# Reading the interface between a minibinder and the phosphatase PtpB

The target is the low molecular weight protein-tyrosine-phosphatase PtpB from Urinicoccus: MNILYICAGNTCRSPMAQYYSQGAFPGDNFRSRGLYGSGGPMSPGALEVLDQDGLDGRGHVSQTLQEEDLAWADWIVPMTRDIQDQLRGLGENKVFGFWDQGGSEIPDPYGGDGTIYQITYDLLKKNIHLMMETLEG

The starting design is a 70-residue helical minibinder: QKTLKERQAEDAPEFLARLRREFKENPELASKEKQKALEKALKEVKEMRENGASPEEIIEVVEKFMKKVR

Backbone model:
Amino acid sequence: MNILYICAGNTCRSPMAQYYSQGAFPGDNFRSRGLYGSGGPMSPGALEVLDQDGLDGRGHVSQTLQEEDLAWADWIVPMTRDIQDQLRGLGENKVFGFWDQGGSEIPDPYGGDGTIYQITYDLLKKNIHLMMETLEG
Amino acid sequence: QKTLKERQAEDAPEFLARLRREFKENPELASKEKQKALEKALKEVKEMRENGASPEEIIEVVEKFMKKVR
Repeated sequence: MNILYICAGNTCRSPMAQYYSQGAFPGDNFRSRGLYGSGGPMSPGALEVLDQDGLDGRGHVSQTLQEEDLAWADWIVPMTRDIQDQLRGLGENKVFGFWDQGGSEIPDPYGGDGTIYQITYDLLKKNIHLMMETLEG
Repeated sequence: QKTLKERQAEDAPEFLARLRREFKENPELASKEKQKALEKALKEVKEMRENGASPEEIIEVVEKFMKKVR
């Protein structure tokens, strides 16, 4: 399956989700994008929590979501309801909201310390596993 | 009916307003330079929408702002 994670800036939540998922589910394909990409690297806090899990996010470049990404995806996974709303009318039948399936929104850790990034990363892992059990059964 | 770019451009002021709230709640994000950049971007996006600027032009303003704060 092709799974597309979307957050605000593609420097924290969605790339952590992508890189974790690539390691945990090697049979599936993952992308991450932002509503507005910076062209910059993954945040230091996100890189650190991935490093502790043996994952290297340094190749990541923040990118703005494009129509091609929506077409590529079998499932579109916004980090929050606000992001889902900004995608209204754009592949809504392919949207998986964690909160609709026993999970939760993923708060933005930007500006937080390493503890906040670790909490966010652990929350992402939990929600991703619930989602993949639902999608792959 | 709207394209992705049209949706992004339509929602850009709300997106920036949410970031303004986050800066108020997280003082370390609220450097004077970041606050000035945010207010400039928000004003510019609102004026561009009123003047019928293209979605691509509006998105570019927000992307430049994101590069300064992310």

The site consists mostly of loops. The binder's first helix runs from target L65, Q66, E67 and L90, past target L35 and Y36, to target D82, with target Q86 and R88 alongside. Its third helix also meets target Y36, and its C-terminus reaches target D108 and Y110.

None of these binders has been made or tested, so the structures and outcomes are all computed. Each candidate is built from the working design, the best one up to that point, and compared with it. Edits always name binder residues.

## Target Y36 and the start of the first helix

Is predicted binding lower or higher after V62M, which replaces a third-helix valine resting against target Y36? Much higher. The methionine also lies against Y36, while binder Q8 gains a hydrogen bond to the backbone of target L65. Some packing is lost, including that of binder Q8 and I59 against Y36. The longer, flexible side chain may fit the ring better and let the helices settle differently. V62M enters the working design.

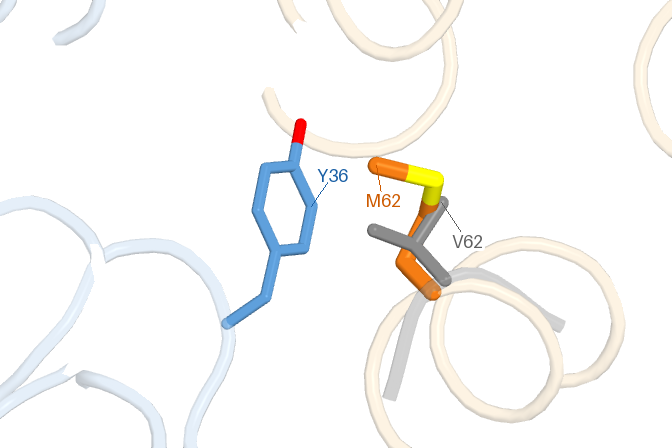
V62M beside target Y36, with the old side chain in gray, the new one in orange and the target in blue. Each close-up shows one of several predicted models, with close polar atoms joined by dashes; a bond that most other predictions lack is treated as absent in the text.

Binder Q8 now hydrogen-bonds to the backbone of target L35 and L65, and through its own backbone to target Y36. Binder L29, in a loop, touches target G111. Does Q8Y+L29E disrupt the modelled association? Yes, severely, and the candidate is dropped. No reliable bound arrangement emerges. A tyrosine may be too bulky for the glutamine's place, or a glutamate may be unwelcome near G111, but the effects cannot be separated.

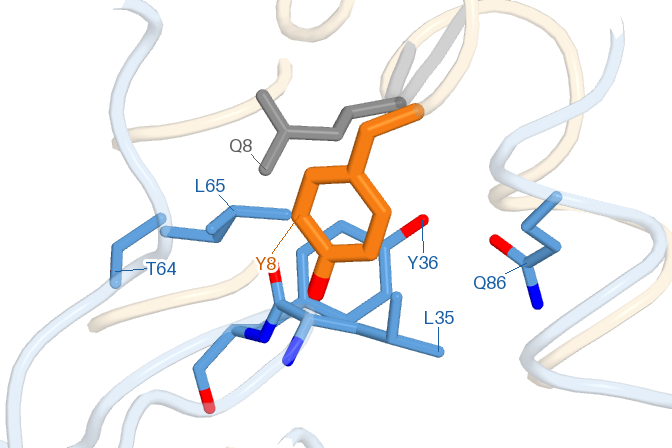
Q8Y laid onto the earlier design's pose, with target L35, Y36, T64, L65 and Q86.

Binder L4 nestles among target L65, Q66, E67 and L90, and its backbone hydrogen-bonds to E67. Does L4P sacrifice predicted binding strength? Yes, a great deal, so L4 stays. The candidate cannot be placed on the target with confidence. Proline lacks both a backbone amide hydrogen and leucine's reach, so it plausibly spoils the hydrogen bond and the packing together.

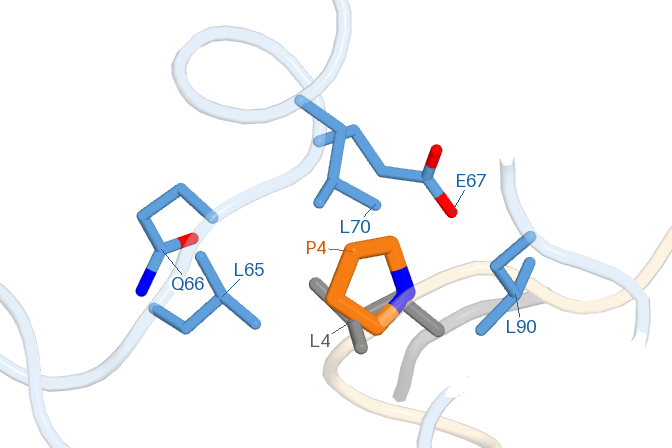
L4P superimposed on the earlier design's pose, among target L65, Q66, E67, L70 and L90.

## Around target Q86 and Y110

In the first helix, binder D11 touches target Q86 and forms a salt bridge with target R88. Is D11M likely to reinforce the interaction? No, the prediction is about the same, and the edit is not kept. Methionine holds the Q86 contact without the bridge, and the backbone of binder A12 gains a hydrogen bond to target Y36, while binder R7 and R18 lose some packing. Either the bridge is worth little or these changes cancel.

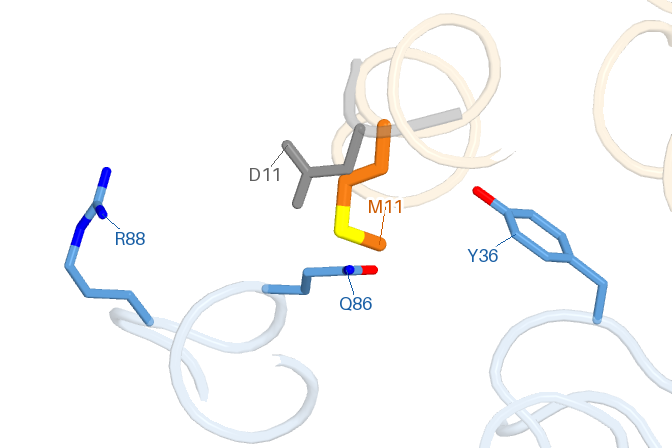
D11M with target Y36, Q86 and R88.

Is computed binding lower or higher after E14S, at a first-helix position with no consistent target contact? Neither; it is essentially the same, and E14 remains. Serine makes no lasting contact either, which probably explains the indifference.

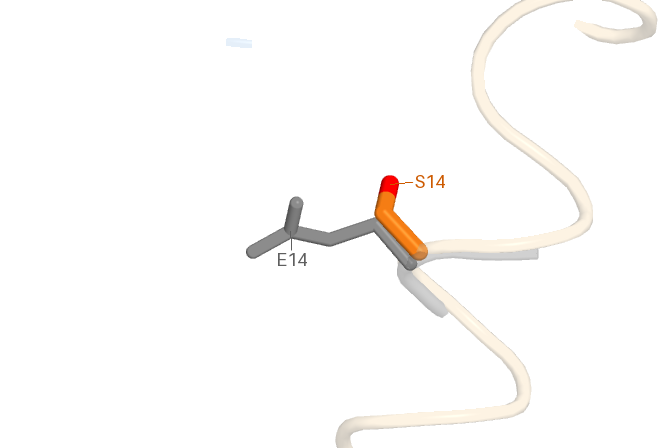
E14S, with no target residue near enough to be drawn.

Binder F15 lies against target A8, L35 and Y36, while the terminal binder R70 pairs with target D108 and leans on target Y110. Does F15L+R70L disrupt the association? Yes, it is predicted to weaken, and neither edit is retained. Binder L15 reaches only target Y36. Binder L70 gives up the salt bridge and touches target G9, T11 and Y110. Leucine probably covers less of the nonpolar patch than the phenylalanine ring does, though either edit could be responsible.

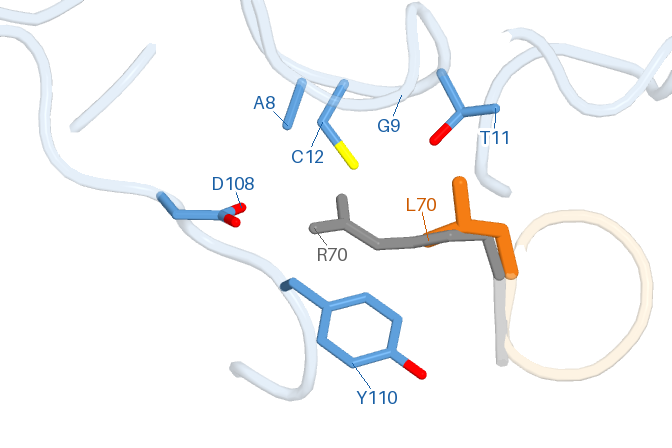
R70L near target G9, T11, D108 and Y110.

Does D11N, which removes the charge from the aspartate contacting target Q86 and R88, sacrifice binding strength? No, predicted strength is preserved, and the working design is unchanged. Asparagine still touches Q86, but the salt bridge disappears, as does the packing of binder R7 against R88. Together with D11M, this suggests that the bridge adds little, as is common for charge pairs open to water.

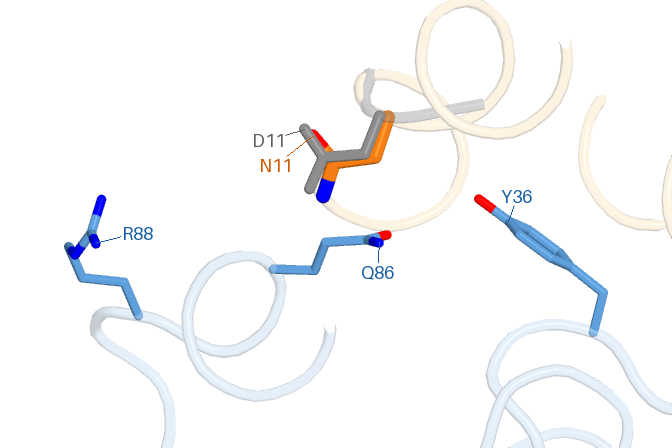
D11N alongside target Y36, Q86 and R88.

Binder K34 reaches from the second helix to hydrogen-bond with target Y110. Is K34L expected to reinforce the interaction? No, it likely leaves it as is, and K34 stays. Leucine only grazes Y110, and binder D11 and R70 lose their salt bridges. New packing, by binder K67 against target S38 and binder V69 against target Y110, may make up the difference.

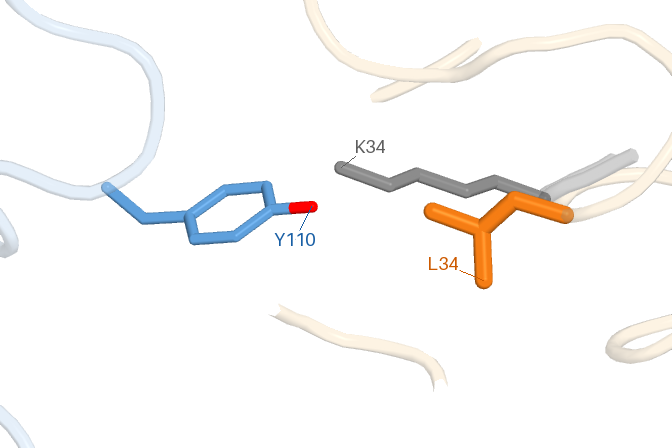
K34L next to target Y110.

## The first helix, from target D82 to R88

Binder R18 lies against target D82 and forms a salt bridge with it. Is predicted binding lower or higher after R18M? Much lower, so the arginine is kept. Methionine still touches D82, and binder R21 takes over the pairing, but the hydrogen bonds from binder Q8 to target L65 and from binder V69 to target Y110 vanish. A positive charge at position 18 in particular seems to align the binder in a way that a nearby charge cannot.

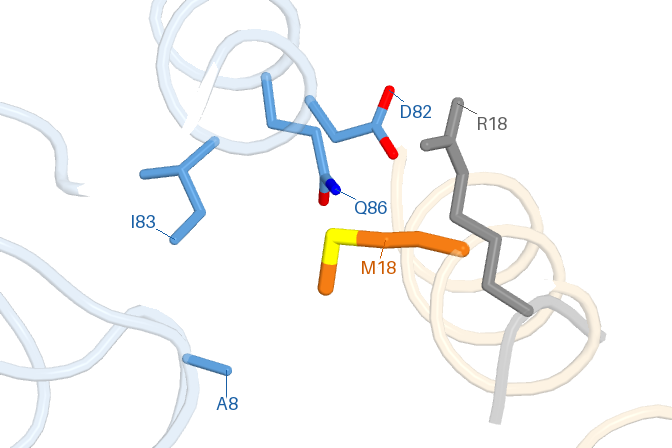
R18M with target A8, D82, I83 and Q86.

Binder Q8 hydrogen-bonds with target L35, Y36 and L65, and binder R70 contacts target D108 and Y110. Does Q8V+R70K disrupt the computed association? Yes, by a wide margin, and the pair is discarded. Lysine reproduces the arginine's contacts. Valine packs against Y36 and keeps the backbone bond to it, but has no side-chain amide to offer L35 and L65. That makes Q8V the likelier cause, although it is not tested alone.

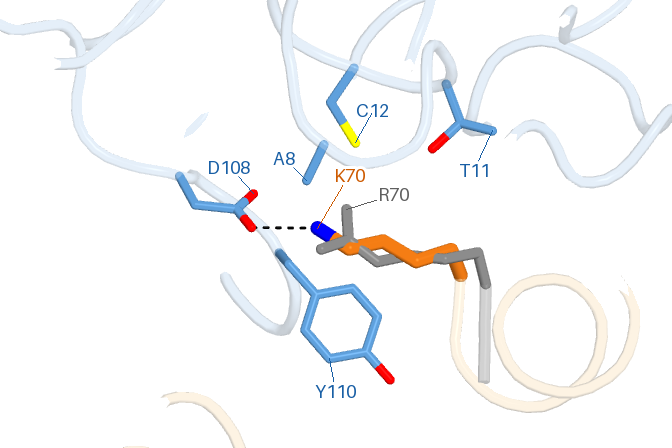
R70K near target T11, C12, D108 and Y110.

Binder R7 touches target R88 and L90 and hydrogen-bonds to the R88 backbone, despite the like charges of the arginines. Binder F15 covers target A8, L35 and Y36. Does R7G+F15L sacrifice predicted strength? Yes, heavily, and the working design stands. The modelled placement is too uncertain for contacts to be read. Glycine removes a side chain and tends to loosen a helix, which may compound the loss of the aromatic ring.

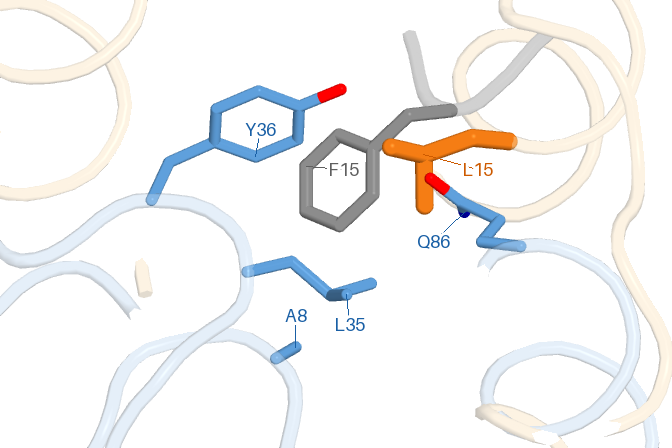
F15L laid onto the earlier design's pose, with target A8, L35, Y36 and Q86.

Binder D11 contacts target Q86 and R88, while binder K67, in the third helix, only brushes target S38. Is D11F+K67R likely to reinforce the interaction? Yes, it is predicted to be stronger. Phenylalanine gives up the salt bridge and spreads across target L35, D82 and Q86, and arginine settles against S38. The backbone of binder A12 bonds to target Y36, while binder F15 lets go of L35. A broad ring may fill this space better than aspartate, but the credit cannot be divided between the edits. Both join V62M in the working design.

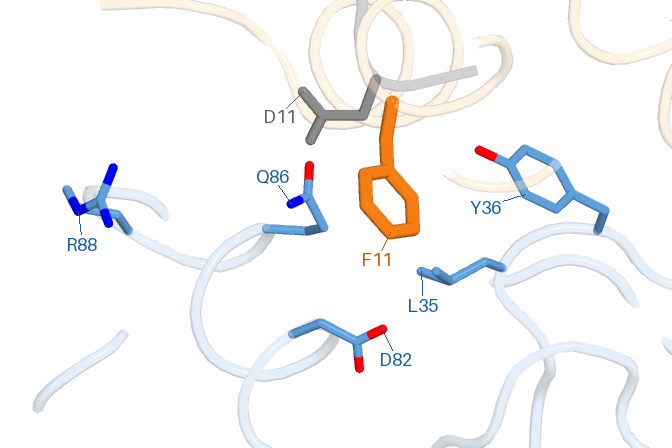
D11F among target L35, Y36, D82, Q86 and R88.

Binder R7 still lies against target R88 and bonds to its backbone. Is modelled binding lower or higher after R7V? Lower, and R7 is retained. Valine ends the like-charge encounter and touches target Q86 and L90, but cannot make the hydrogen bond. Arginine's reach to that backbone apparently outweighs any repulsion.

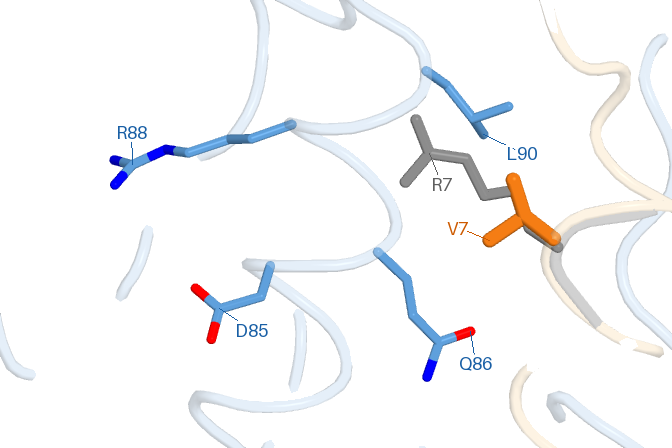
R7V with target D85, Q86, R88 and L90.

## The third helix and the C-terminus

Does R70Q, which replaces the arginine paired with target D108 and resting on target Y110, disrupt the association? No, the predicted association is about the same, and the edit is not adopted. Glutamine instead touches target T11 and hydrogen-bonds to target S38, whose backbone also gains a bond from binder R67. These contacts may compensate, or the end of the chain may simply contribute little.

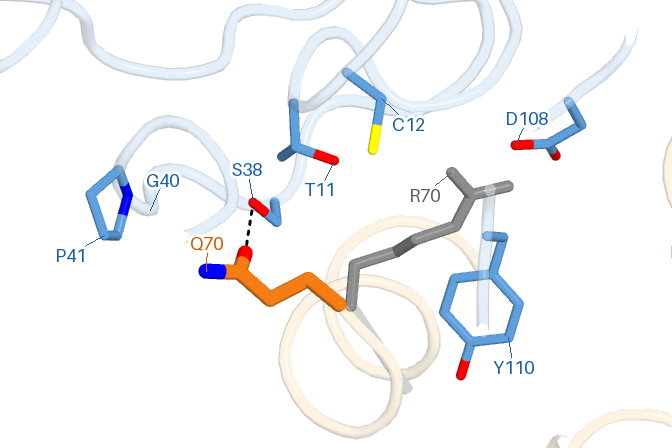
R70Q near target T11, S38, D108 and Y110.

Binder E63 sits against target G37 and hydrogen-bonds to target T64. Does E63H sacrifice computed binding strength? Yes, the loss is large, and E63 stays. Histidine still bonds to T64 but shifts its packing to target Y36, and binder R7 no longer packs against target R88. The contacts do not readily explain so large a drop; glutamate's charge or slimmer shape may matter.

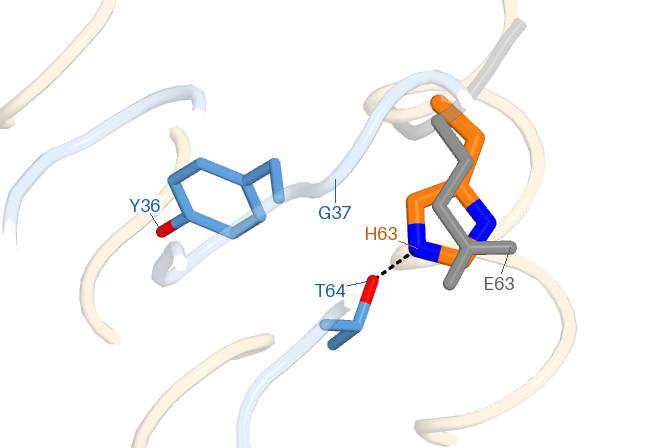
E63H beside target Y36, G37 and T64.

Is R70A, which trims away the side chain contacting target D108 and Y110, expected to reinforce the interaction? No, it is likely left as is, and the working design keeps R70. Alanine has no persistent contact, and nothing new appears elsewhere, so the arginine looks dispensable. This points further toward F15L and Q8V as the costly edits in the earlier pairs involving position 70.

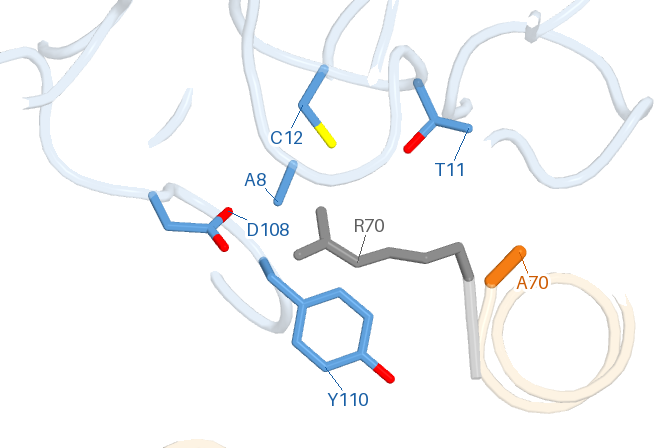
R70A with target A8, T11, C12, D108 and Y110.

## Along the binding face of the first helix

Binder R7 engages target R88, and binder F15 now rests on target A8 and Y36. Is predicted binding lower or higher after R7H+F15L? Much lower, and neither edit is carried forward. Histidine touches target Q86 and L90 and bonds to the backbone of Q86 instead of R88. Leucine again reaches only Y36, although binder M66 picks up target A8. Both smaller side chains may contribute to the loss, in unknown shares.

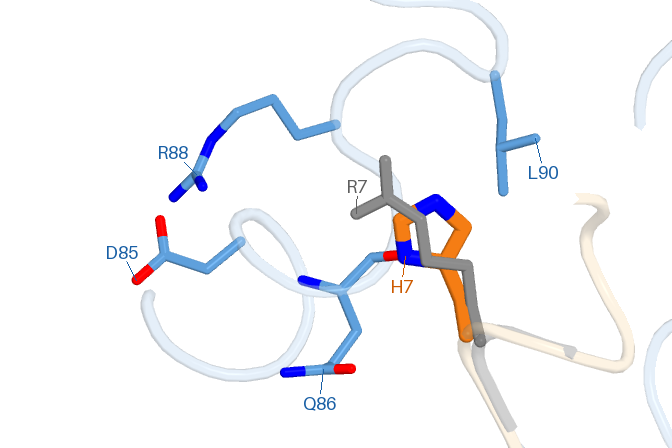
R7H alongside target D85, Q86, R88 and L90.

Does L4V, which shortens the leucine set among target L65, Q66, E67 and L90, disrupt the modelled association? Yes, it weakens, and L4 remains. Valine keeps the backbone bond to E67 and adds target L70 but loses Q66, while binder R67 leaves target S38. Since the hydrogen bond survives, leucine's shape or its greater preference for helices probably matters too.

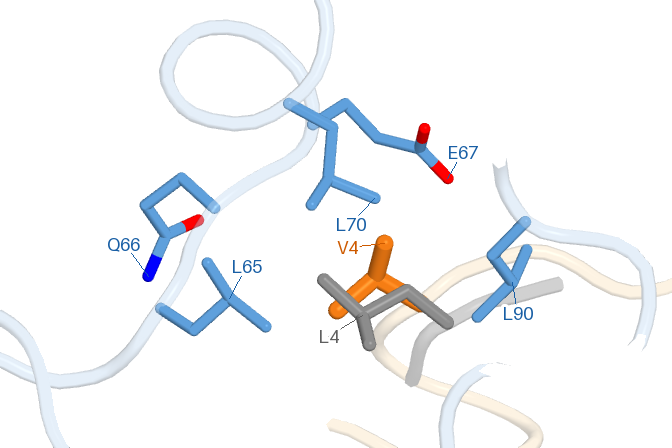
L4V among target L65, Q66, E67, L70 and L90.

Binder F11 spans target L35, D82 and Q86. Does F11K sacrifice predicted strength? Yes, it does, and the phenylalanine stays. Lysine touches only Q86 and forms no salt bridge with D82. This supports a role for the ring's broad packing, though a positive charge near target R88 could also be a cost.

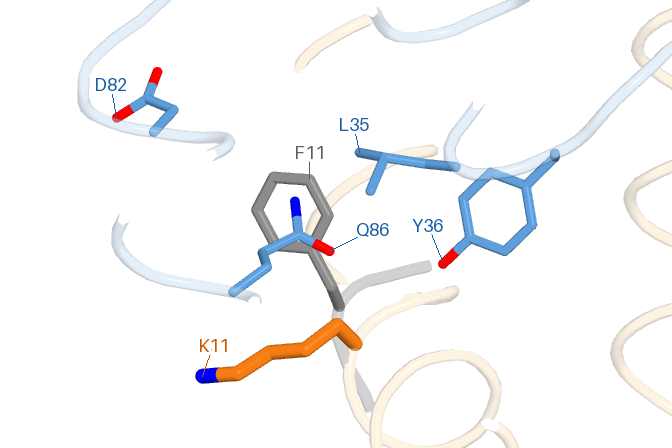
F11K with target L35, Y36, D82 and Q86.

## The interface as a whole

The best design overall carries D11F+V62M+K67R and is predicted to bind far better than the start, with a confidently modelled interface.

Its sequence is: QKTLKERQAEFAPEFLARLRREFKENPELASKEKQKALEKALKEVKEMRENGASPEEIIEVMEKFMRKVR

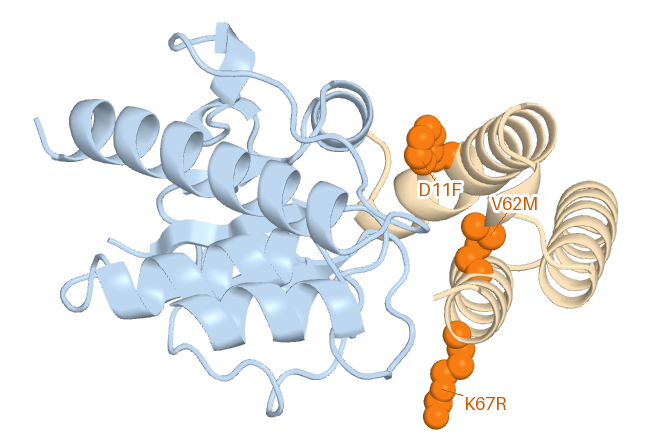
The final complex, with the target in pale blue, the binder in pale orange and the side chains that differ from the start as orange spheres.

The predictions favor generous nonpolar side chains around target L35 and Y36. Methionine at binder position 62 is the clearest gain. Phenylalanine is favored at 11, though it arrives together with R67, and probably at 15, which is only ever edited alongside another position. At the start of the first helix, position 4 does best with leucine.

Around that core, the predictions favor precisely placed polar groups: binder R18 paired with target D82, binder R7 reaching the backbone of target R88, and binder E63 beside target G37 and T64. Binder Q8, bonded to the backbone of target L35 and L65, probably belongs with them, though its evidence comes from paired edits.

Salt bridges need judging individually, since those of binder D11 and R70 can go at little predicted cost. Positions 14 and 34 also tolerate the edits tried. The changes to avoid, on these predictions, are proline or valine at 4, a shorter side chain at 7, lysine in place of the ring at 11, methionine at 18, histidine at 63 and, less certainly, loss of the amide at 8 or the ring at 15.